A helical surface that mixes carboxylates with exposed aliphatic side chains sets a binder two tasks: it must cover the hydrophobic patches, and it must offer polar partners to the charged groups it shields from water. The site considered here, on a DUF86 domain-containing protein from Clostridiaceae, is such a surface, with a charged loop alongside. The binder is an antibody Fv. All structures and effects described come from computational assessment of the interface, and none from experiment.

Target sequence: MNKERLIKIIEDMQECIVDINECLELLATRKDDKLIIKLSKSSLRQLFVSFHTILEDLCSIVLKEIKKYKIGITLHDSLIILKENGIINEETYVFLEKSRLLRNRISHRYKEPKHEELIEHILTYNNKFEEIVKIAKAYLRD

Starting Fv: VH: QVQLQQSGAELVRPGTSVKVSCKASGYISVLGLIEWIKQRPGQGLEWIGVISVRYSLTNYNEKFRVKATLTADKSSSTAYMQLSSLTSDDSAVYFCARYLDFYWGQGTLVTVSA VL: DIVMTQAAPSVPVTPGESVSISCRSSKSIYDKWIGYPVFWFLQRPGQSPQVLIYRGSNRASGVPDRFSGSGSGTAFTLRISRVEAEDVGVYYCMQPFQSRLTFGSGTRLEIK

In silico complex, binder last:
């Protein structure tokens, strides 16, 4: 396990979560500031996509540690393997799979989620983002 | 961890201007919002305005729109506040703070004296 | 502007006792996603304000559980149980709605 790379992945994920929470707060408190609202909405979408890119990196390093990594493996298959190996529980798998599907829709012109749908997802699972960080940190222990 | 380091105390004459800096170290959030707050001696806290260090977008308390000008230097992660046409009413401690975690800078004392 | 009112300018307390500090807003400050985002700060003499409570009832990291925030509508309360000497200072409430921060006038906690 490359612990230096894992530390960087965890830091990137924590920063991404902080930024997501900042956008959520500003969308509620700055409704009269059209530029802040526009930037917060745009940033929230980009941050949500970035979270999944960081998650893919995390899955890759964990799958290599348990000797289940395959070149070209998808995030979908990675999550299934992590669940099957008891690394994430069913509740966490459901969150991440719903999150992955929603992320995929952001890049599709005809399937883009409404802003409210994205916010509802993030708020519903807000405490679960930190659980992923806890799982990752477990691999830093000796 | 974010730390906010403000410039040192200023002793200035009426009618002049002063510029206070607030340097953020550590991770700067996606909008990088820095709030500015005034506290006169023995008085409460009064919001001046906010600036995004990343985008230089500002919003002011209307009371301070003429008195204060907020600027930022993205490359150094530094917010600035310029106070113009100084009077004794401007003598105060000025704080910068990051909105979301409300980590506050140490404050900058500005004293306007003839 | 939303006015935050702290009616009591000071509250004396005997160490070990409990105290409540009140704050009222001139309008409801509710959001369906984040609730009542009232913040509480402690400012000790010669220091910067320190966050104690964020978003109504959430304690900031490192803040003892004897501090608690509550409230709804327009009425908000900071409760301090088993007051200690280090709790001396001025307590401010704050709200961030309508793209601006407004603070209460402060309540000084004094040990008898």
């Amino acid at each position: 396990m490359n612990k230096e790379r894992l530390i960087k992945i965890i830091e990137d994920m924590q920063e991404c979560i902080v930024d997501i929470n900042e956008c959520l707060e500003l969308l509620a408190t700055r409704k009269d500031d059209k530029l802040i609202i526009k930037l917060s909405k745009s940033s929230l979408r980009q941050l949500f996509v970035s979270f999944h890119t960081i998650l893919e990196d995390l899955c890759s390093i964990v799958l290599k540690e348990i000797k289940k990594y395959k070149i070209g493996i998808t995030l979908h298959d990675s999550l299934i393997i992590l669940k099957e190996n008891g690394i994430i529980n069913e509740e966490t798998y459901v969150f991440l799979e719903k999150s992955r599907l929603l992320r995929n829709r952001i890049s599709h012109r005809y399937k883009e989620p409404k802003h409210e749908e994205l916010i509802e997802h993030i708020l519903t699972y807000n405490n679960k983002f930190e659980e992923i960080v806890k799982i990752a940190k477990a691999y830093l222990r000796d | 961890q974010v730390q906010l380091q403000q410039s040192g105390a200023e002793l200035v004459r009426p009618g002049t201007s002063v510029k206070v800096s607030c340097k953020a170290s550590g991770y700067i959030s996606v909008l990088g919002l820095i709030e500015w707050i005034k506290q006169r001696p023995g008085q409460g806290l009064e919001w001046i305005g906010v600036i995004s260090v990343r985008y230089s977008l500002t919003n002011y308390n209307e009371k301070f729109r003429v008195k204060a000008t907020l600027t930022a230097d993205k490359s150094s992660s530094t917010a600035y506040m310029q106070l113009s046409s100084l009077t004794s009413d401007d003598s105060a401690v000025y704080f910068c703070a990051r909105y979301l975690d409300f980590y506050w800078g140490q404050g900058t004392l500005v004293t306007v004296s003839a | 502007d939303i006015v935050m009112t702290q009616a009591a300018p000071s509250v004396p307390v005997t160490p070990g006792e409990s105290v409540s500090i009140s704050c009222r807003s001139s309008k409801s400050i509710y959001d369906k996603w984040i609730g009542y985002p009232v913040f509480w700060f402690l400012q000790r003499p010669g220091q910067s304000p320190q966050v104690l409570i964020y978003r109504g009832s959430n304690r900031a990291s490192g803040v003892p559980d004897r501090f608690s925030g509550s409230g709804s509508g327009t009425a908000f309360t900071l409760r301090i149980s088993r007051v200690e000497a280090e709790d001396v200072g001025v307590y401010y409430c704050m709200q961030p709605f309508q793209s601006r921060l407004t603070f209460g006038s402060g309540t000084r906690l004094e040990i008898k």

Binder residues carry H: or L: for the heavy or light chain, and target residues have no prefix. Numbering is sequential along each chain and follows no antibody scheme.

In the starting model, CDR-H1 meets the acidic E15, D19 and E22, while CDR-H2 lies against L35 and L39. CDR-L3 forms backbone hydrogen bonds with T29, and L:W33 covers I119 and L123. Salt bridges join H:E35 to R30, L:D31 to K31 and L:R55 to E25. Each candidate is built on and compared with the parent sequence, meaning the best design up to that point.

The change H:L57H, in CDR-H2, gives a better predicted binder. Leucine touches only L35, whereas histidine keeps that contact, extends to I36 and D33, and hydrogen bonds to D33. A flat ring with polar nitrogens probably suits this boundary between aliphatic side chains and a carboxylate. Elsewhere, H:Y99 gains a hydrogen bond to E25, and the H:L31 backbone loses one to E22. H:H57 is carried forward.

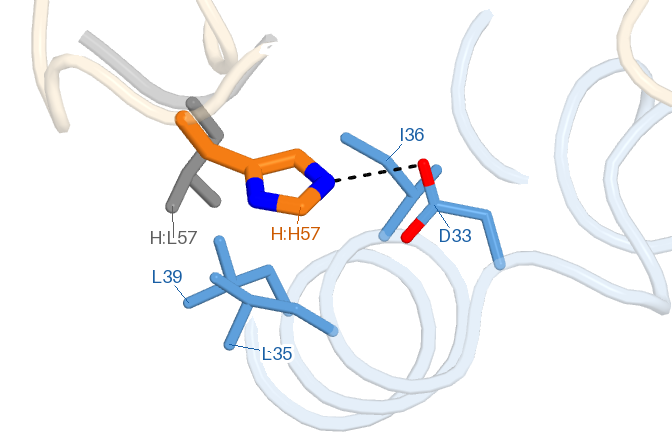
H:L57H beside D33, L35, I36 and L39, with the old side chain gray, the new one orange and target residues blue. The close-ups each come from a single predicted structure, whose polar contacts are dashed; the discussion ignores those that don't recur across predictions.

Combining H:Y27R with L:L101I is predicted to be tolerated, with no clear gain. In CDR-H1, tyrosine lies against E15 and D19 and hydrogen bonds to D19; arginine keeps the E15 contact and forms a salt bridge with D19. The charge pair may simply offset the lost ring packing. Either residue at L:101 only grazes R30. The parent sequence stays.

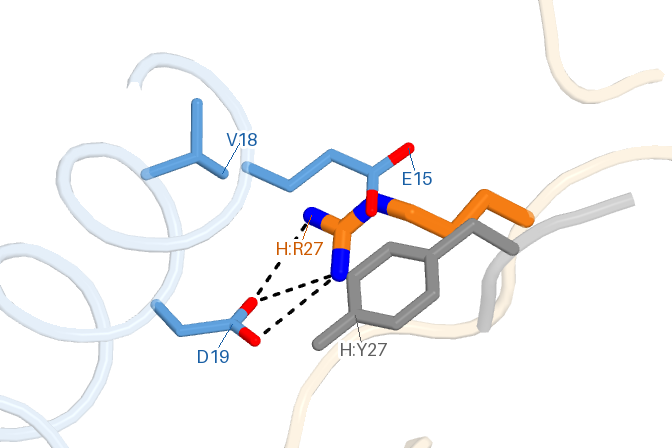
H:Y27R with target residues E15, V18 and D19.

A candidate carrying H:S29G, H:E35Y and H:Y55F ranks worse. Glycine lacks the hydroxyl that bonds to E22, and tyrosine at H:35 reduces the R30 salt bridge to a marginal contact. The H:V30 backbone also loses its bond to D19. Since phenylalanine still covers L39, the lost polar interactions are the likelier cause, though the changes are not separated.

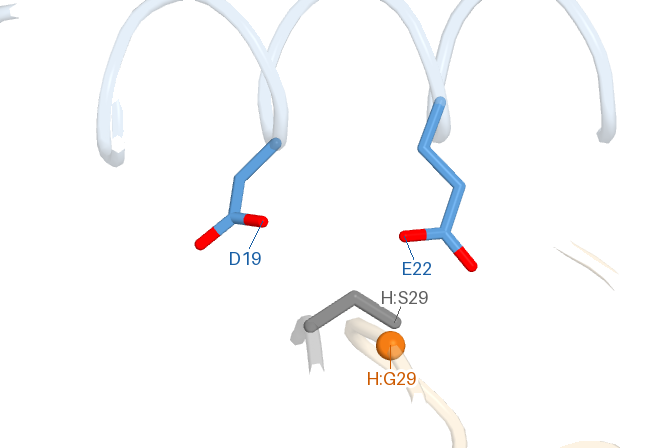
H:S29G near target residues D19 and E22.

Together, H:L31Y, H:L33V and H:H57I make a far poorer predicted binder. In the parent sequence, these positions cover L26, L35, I36 and L39 and supply a hydrogen bond to D33. The candidate cannot be placed reliably on the target, so there are no new contacts to explain the result. Crowding by the larger tyrosine is one untested possibility.

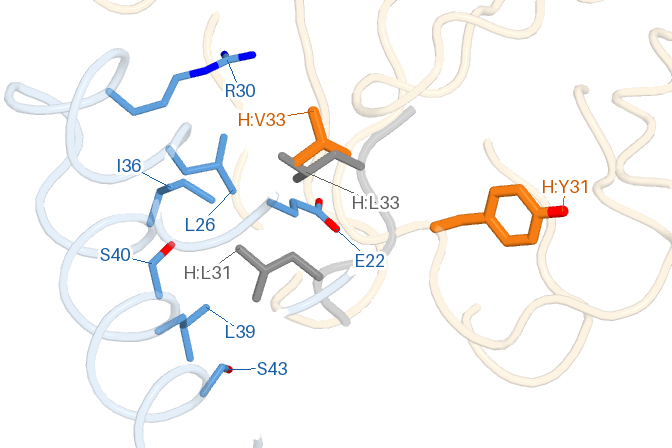
H:L31Y and H:L33V laid onto the parent's pose, among E22, L26, R30, I36 and L39.

The reversion H:H57L, paired with H:D101P in CDR-H3, is expected to hurt. Leucine again reaches only L35, giving up I36 and the bond to D33. Neither residue at H:101 contacts the target steadily, although neighbouring H:L100 shifts from V18 and E22 to E25. The result fits the earlier preference for histidine, but proline may contribute.

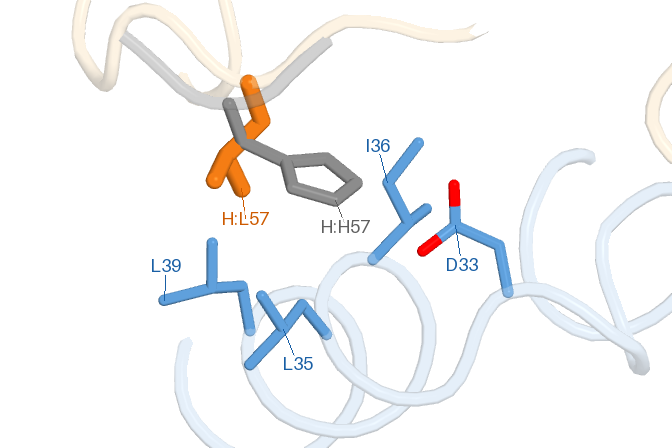
H:H57L with target residues D33, L35, I36 and L39.

The set H:S56G, H:L100Y and H:D101P ranks better. At H:100, leucine contacts V18 and E22, while tyrosine lies across N21, E22 and E25. Its broad ring and polar tip plausibly match this polar stretch of helix better than a branched hydrocarbon does. H:56 has no lasting contact before or after, and H:P101 just brushes V18, so any effect of theirs is probably indirect. All three changes enter the parent sequence.

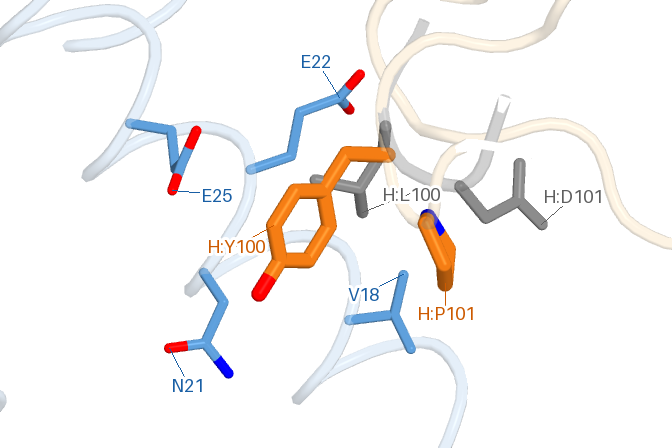
H:L100Y and H:D101P beside V18, N21, E22 and E25.

On its own, the reversion H:Y100L yields a poorer predicted binder. Leucine retains E25 but no longer reaches N21 or E22, and L:I34 loses contact with L24. Because H:G56 and H:P101 remain, this comparison isolates the tyrosine and supports its contribution to the preceding gain.

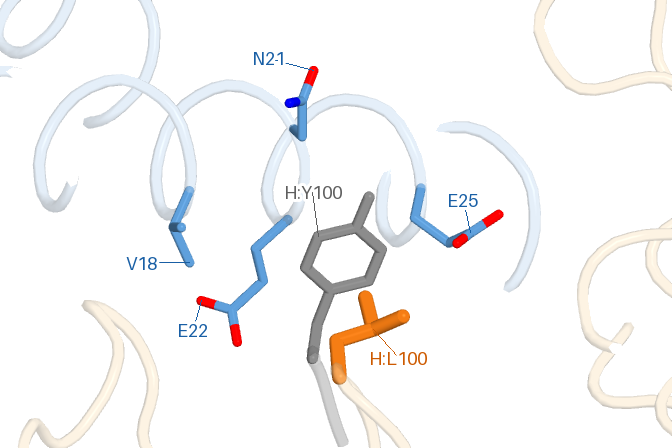
H:Y100L with target residues V18, N21, E22 and E25.

H:E35Y with L:L101M is predicted to be damaging. Here the tyrosine does hydrogen bond to R30, but a neutral hydroxyl is probably a weak substitute for a carboxylate opposite arginine. Methionine at L:101 also loses the faint R30 contact that leucine makes, so the cost cannot be assigned wholly to H:35.

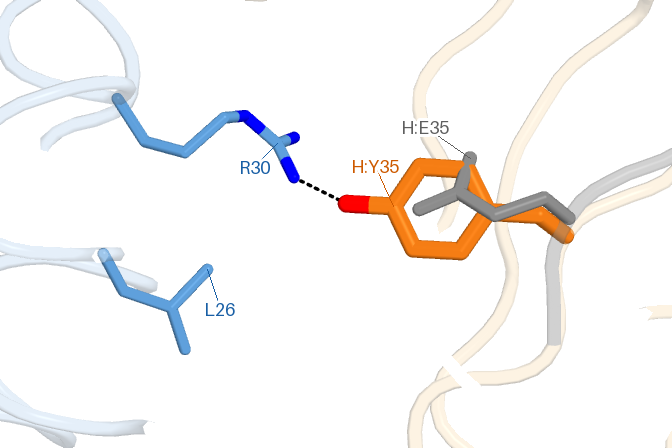
H:E35Y near target residues L26 and R30.

With L:Q98E in CDR-L3, the candidate ranks about level with the parent sequence, which is retained. Glutamine and glutamate both bond to T29 backbone to backbone. That interaction does not use the side chain, which may explain why a new charge of similar shape matters little.

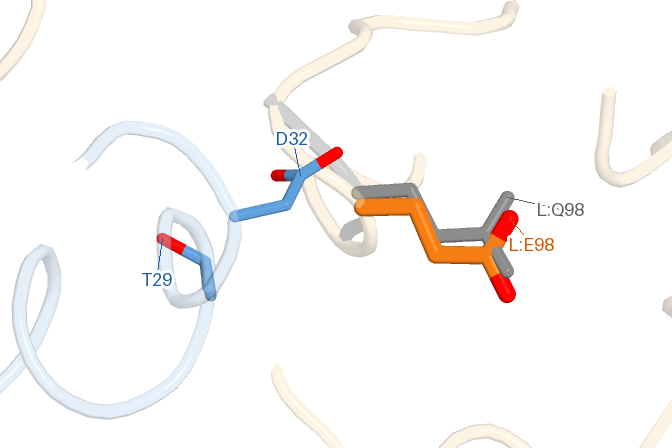
L:Q98E beside target residues T29 and D32.

Introducing H:E35W, L:P37N and L:S99Y is expected to hurt greatly. The Fv adopts a different pose, in which tryptophan offers nothing in place of the R30 salt bridge. L:S99 had bonded to the T29 backbone and D32 while resting against R30; tyrosine contacts A28 instead. L:37 trades packing against T29 for a hydrogen bond to E120. Disturbing several attachments around the target loop at once probably removes what holds the original orientation.

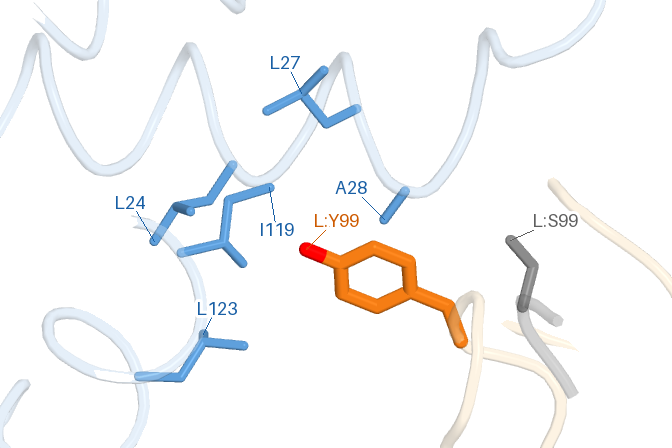
L:S99Y, with the parent binder laid onto the candidate's pose, near L24, L27, A28, I119 and L123.

The pair H:L33M and L:W33F is predicted to be roughly neutral. Methionine keeps the L26 contact and also reaches I36, while the smaller ring in CDR-L1 holds I119 and L123 but loses E116. The L:P96 backbone gains a bond to R30. Gains and losses may cancel, or each may be small. Neither change is kept.

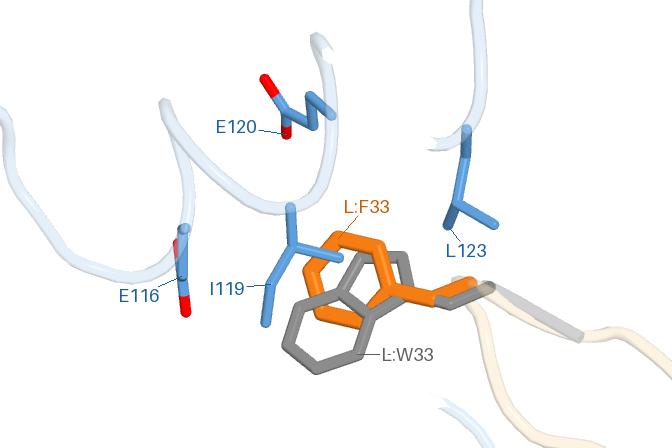
L:W33F with target residues E116, I119, E120 and L123.

L:Q98G ranks worse. The backbone bond to T29 survives, so the local contact does not explain the outcome; farther away, L:I34 loses L24 and H:Y99 gains packing against E25. Given that glutamate is tolerated here, one reasonable inference is that glycine leaves CDR-L3 too flexible.

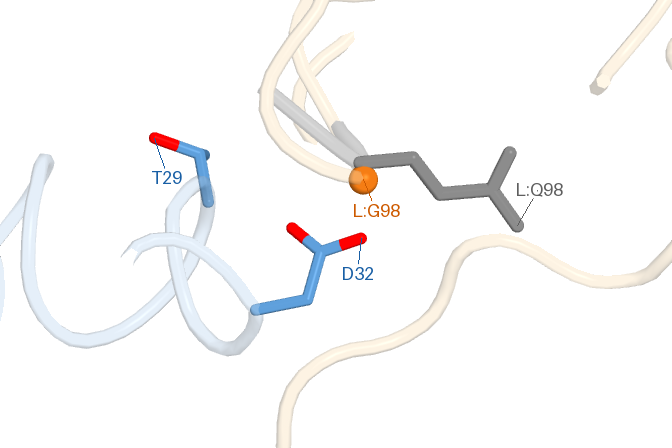
L:Q98G beside target residues T29 and D32.

The single change H:Y100H produces a poorer predicted binder. Histidine still lies against N21 and E22, but it hydrogen bonds to E25 where tyrosine packs against it, and the L:I34 contact with L24 disappears. Taken with the leucine result, this suggests that broad coverage of the helix matters more here than an added polar bond.

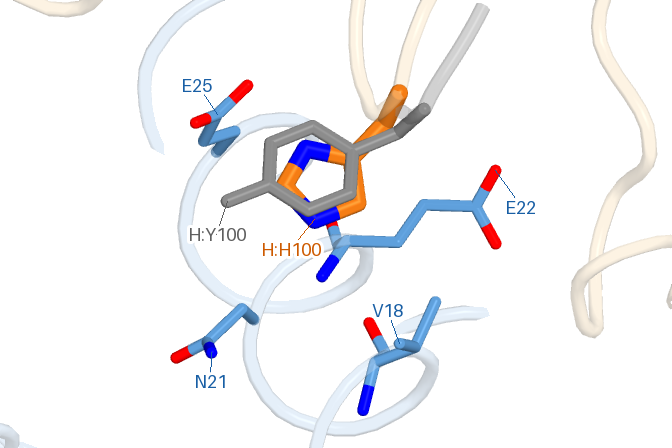
H:Y100H with target residues V18, N21, E22 and E25.

Making H:H57I, L:D31E and L:I34V together is predicted to be damaging. Isoleucine at H:57 preserves the L35 and I36 contacts, but its side chain cannot bond to D33. In CDR-L1, glutamate maintains the K31 salt bridge, whereas the shorter valine keeps A28 and loses L24 and E25. The losses at H:57 and L:34 are both plausible causes.

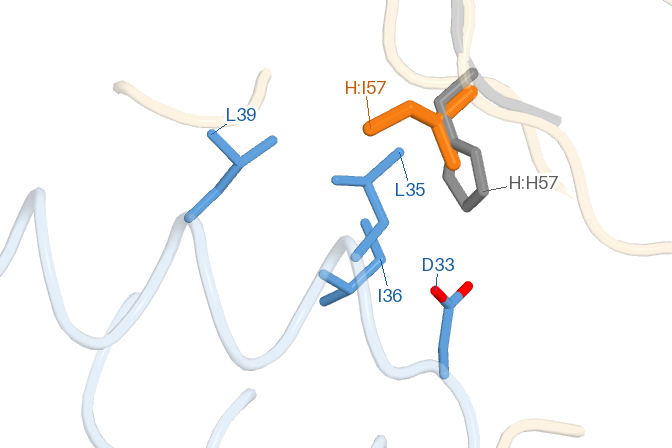
H:H57I near target residues D33, L35, I36 and L39.

H:L33V with H:S52L is predicted to be advantageous. Serine at H:52 in CDR-H2 has no stable target contact, while leucine reaches I36, a natural hydrophobic partner. At H:33, contact moves from L26 to E22. In addition, H:V30 picks up L47, H:Y99 packs against E25 and L:R55 against N21, suggesting a closer overall fit. Neither change is tested alone, and both are carried forward. Valine at H:33 also appears in the earlier candidate that could not be placed, so that result evidently depends on the accompanying changes.

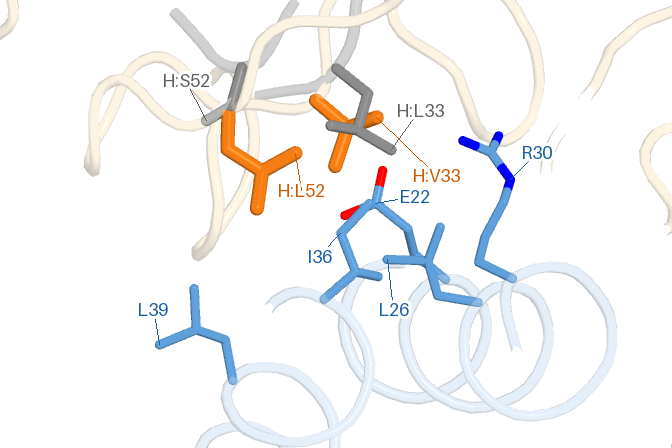
H:L33V and H:S52L among E22, L26, R30, I36 and L39.

In CDR-L3, L:F97P is expected to hurt. Phenylalanine rests against T29, which proline scarcely reaches. More distant contacts also go, including the H:R98 salt bridge with D19 and H:V30 against L47, although H:V33 gains L26 and L:P37 gains T29. Proline's constrained backbone may reshape the loop and shift how the Fv sits.

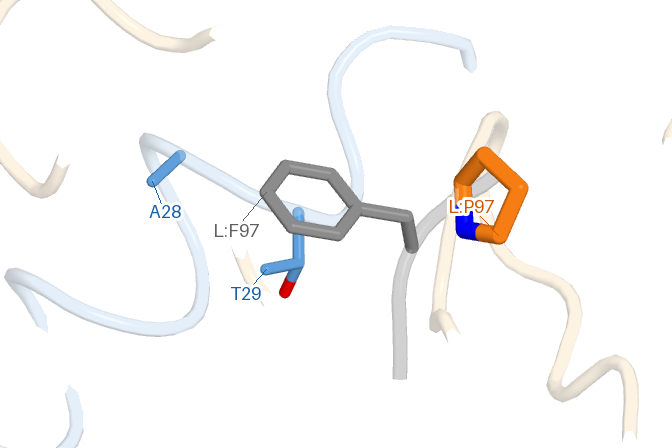
L:F97P with target residues A28 and T29.

The combination H:V30T, H:R98K and H:Y100R ranks worse. Threonine adds a hydrogen bond to D19 but gives up valine's packing against D19, S43 and L47. Lysine fails to reproduce arginine's salt bridge with D19. At H:100, arginine keeps N21 and E22 and pairs with E25, while L:R55 loses packing and a backbone bond at N21. The new polar interactions apparently do not repay these losses, though no single change can be blamed.

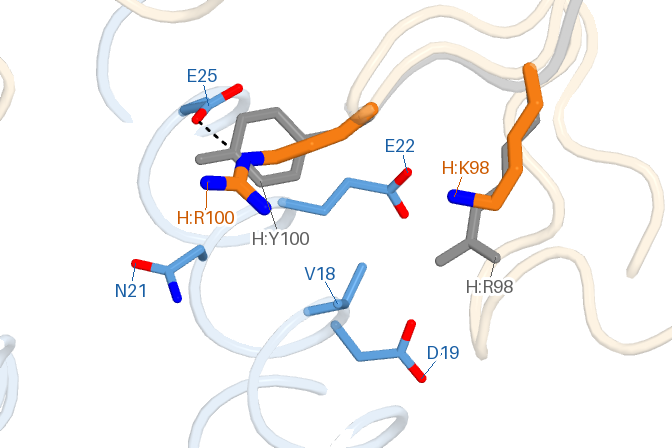
H:Y100R and H:R98K beside V18, D19, N21, E22 and E25.

The best design overall carries H:L33V, H:S52L, H:S56G, H:L57H, H:L100Y and H:D101P, with the light chain unchanged. It is a far better predicted binder than the starting Fv, and its interface is modelled with confidence.

Final Fv: VH: QVQLQQSGAELVRPGTSVKVSCKASGYISVLGVIEWIKQRPGQGLEWIGVILVRYGHTNYNEKFRVKATLTADKSSSTAYMQLSSLTSDDSAVYFCARYYPFYWGQGTLVTVSA VL: DIVMTQAAPSVPVTPGESVSISCRSSKSIYDKWIGYPVFWFLQRPGQSPQVLIYRGSNRASGVPDRFSGSGSGTAFTLRISRVEAEDVGVYYCMQPFQSRLTFGSGTRLEIK

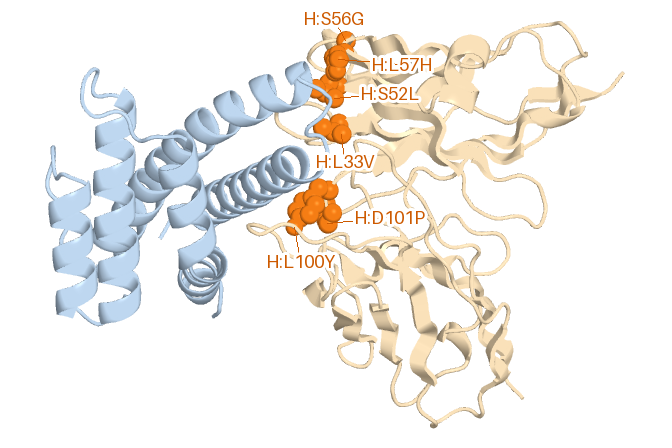
The whole final complex, with the target pale blue, the binder pale orange and side chains that differ from the start as orange spheres.

Along the target's acidic helix, the predictions favor hydrogen bond donors and positive charges combined with broad packing: H:Y27 and H:R98 at D19, H:S29 at E22, and H:Y99 and L:R55 at E25. The clearest preference is for tyrosine at H:100, across N21, E22 and E25, over leucine or histidine. At the hydrophobic patches they favor nonpolar or aromatic cover, with H:V30 at L47, H:L31 and H:Y55 at L39, H:L52 at I36 (together with H:V33), and a ring at L:33 over I119 and L123. Where L35 and I36 border D33, histidine at H:57 can both pack and bond. Around the charged loop, they favor acids at H:35 and L:31 opposite R30 and K31, and a CDR-L3 that keeps its backbone bonds to T29, with a small polar residue at L:99.

The predictions argue against proline at L:97 and glycine at L:98. With less certainty, because the evidence comes from combined changes, they also disfavor aromatic residues at H:35, bulkier ones at H:31 or L:99, and shorter ones at H:29 or L:34. An extra hydrogen bond or salt bridge is not expected to help when it comes at the cost of existing packing.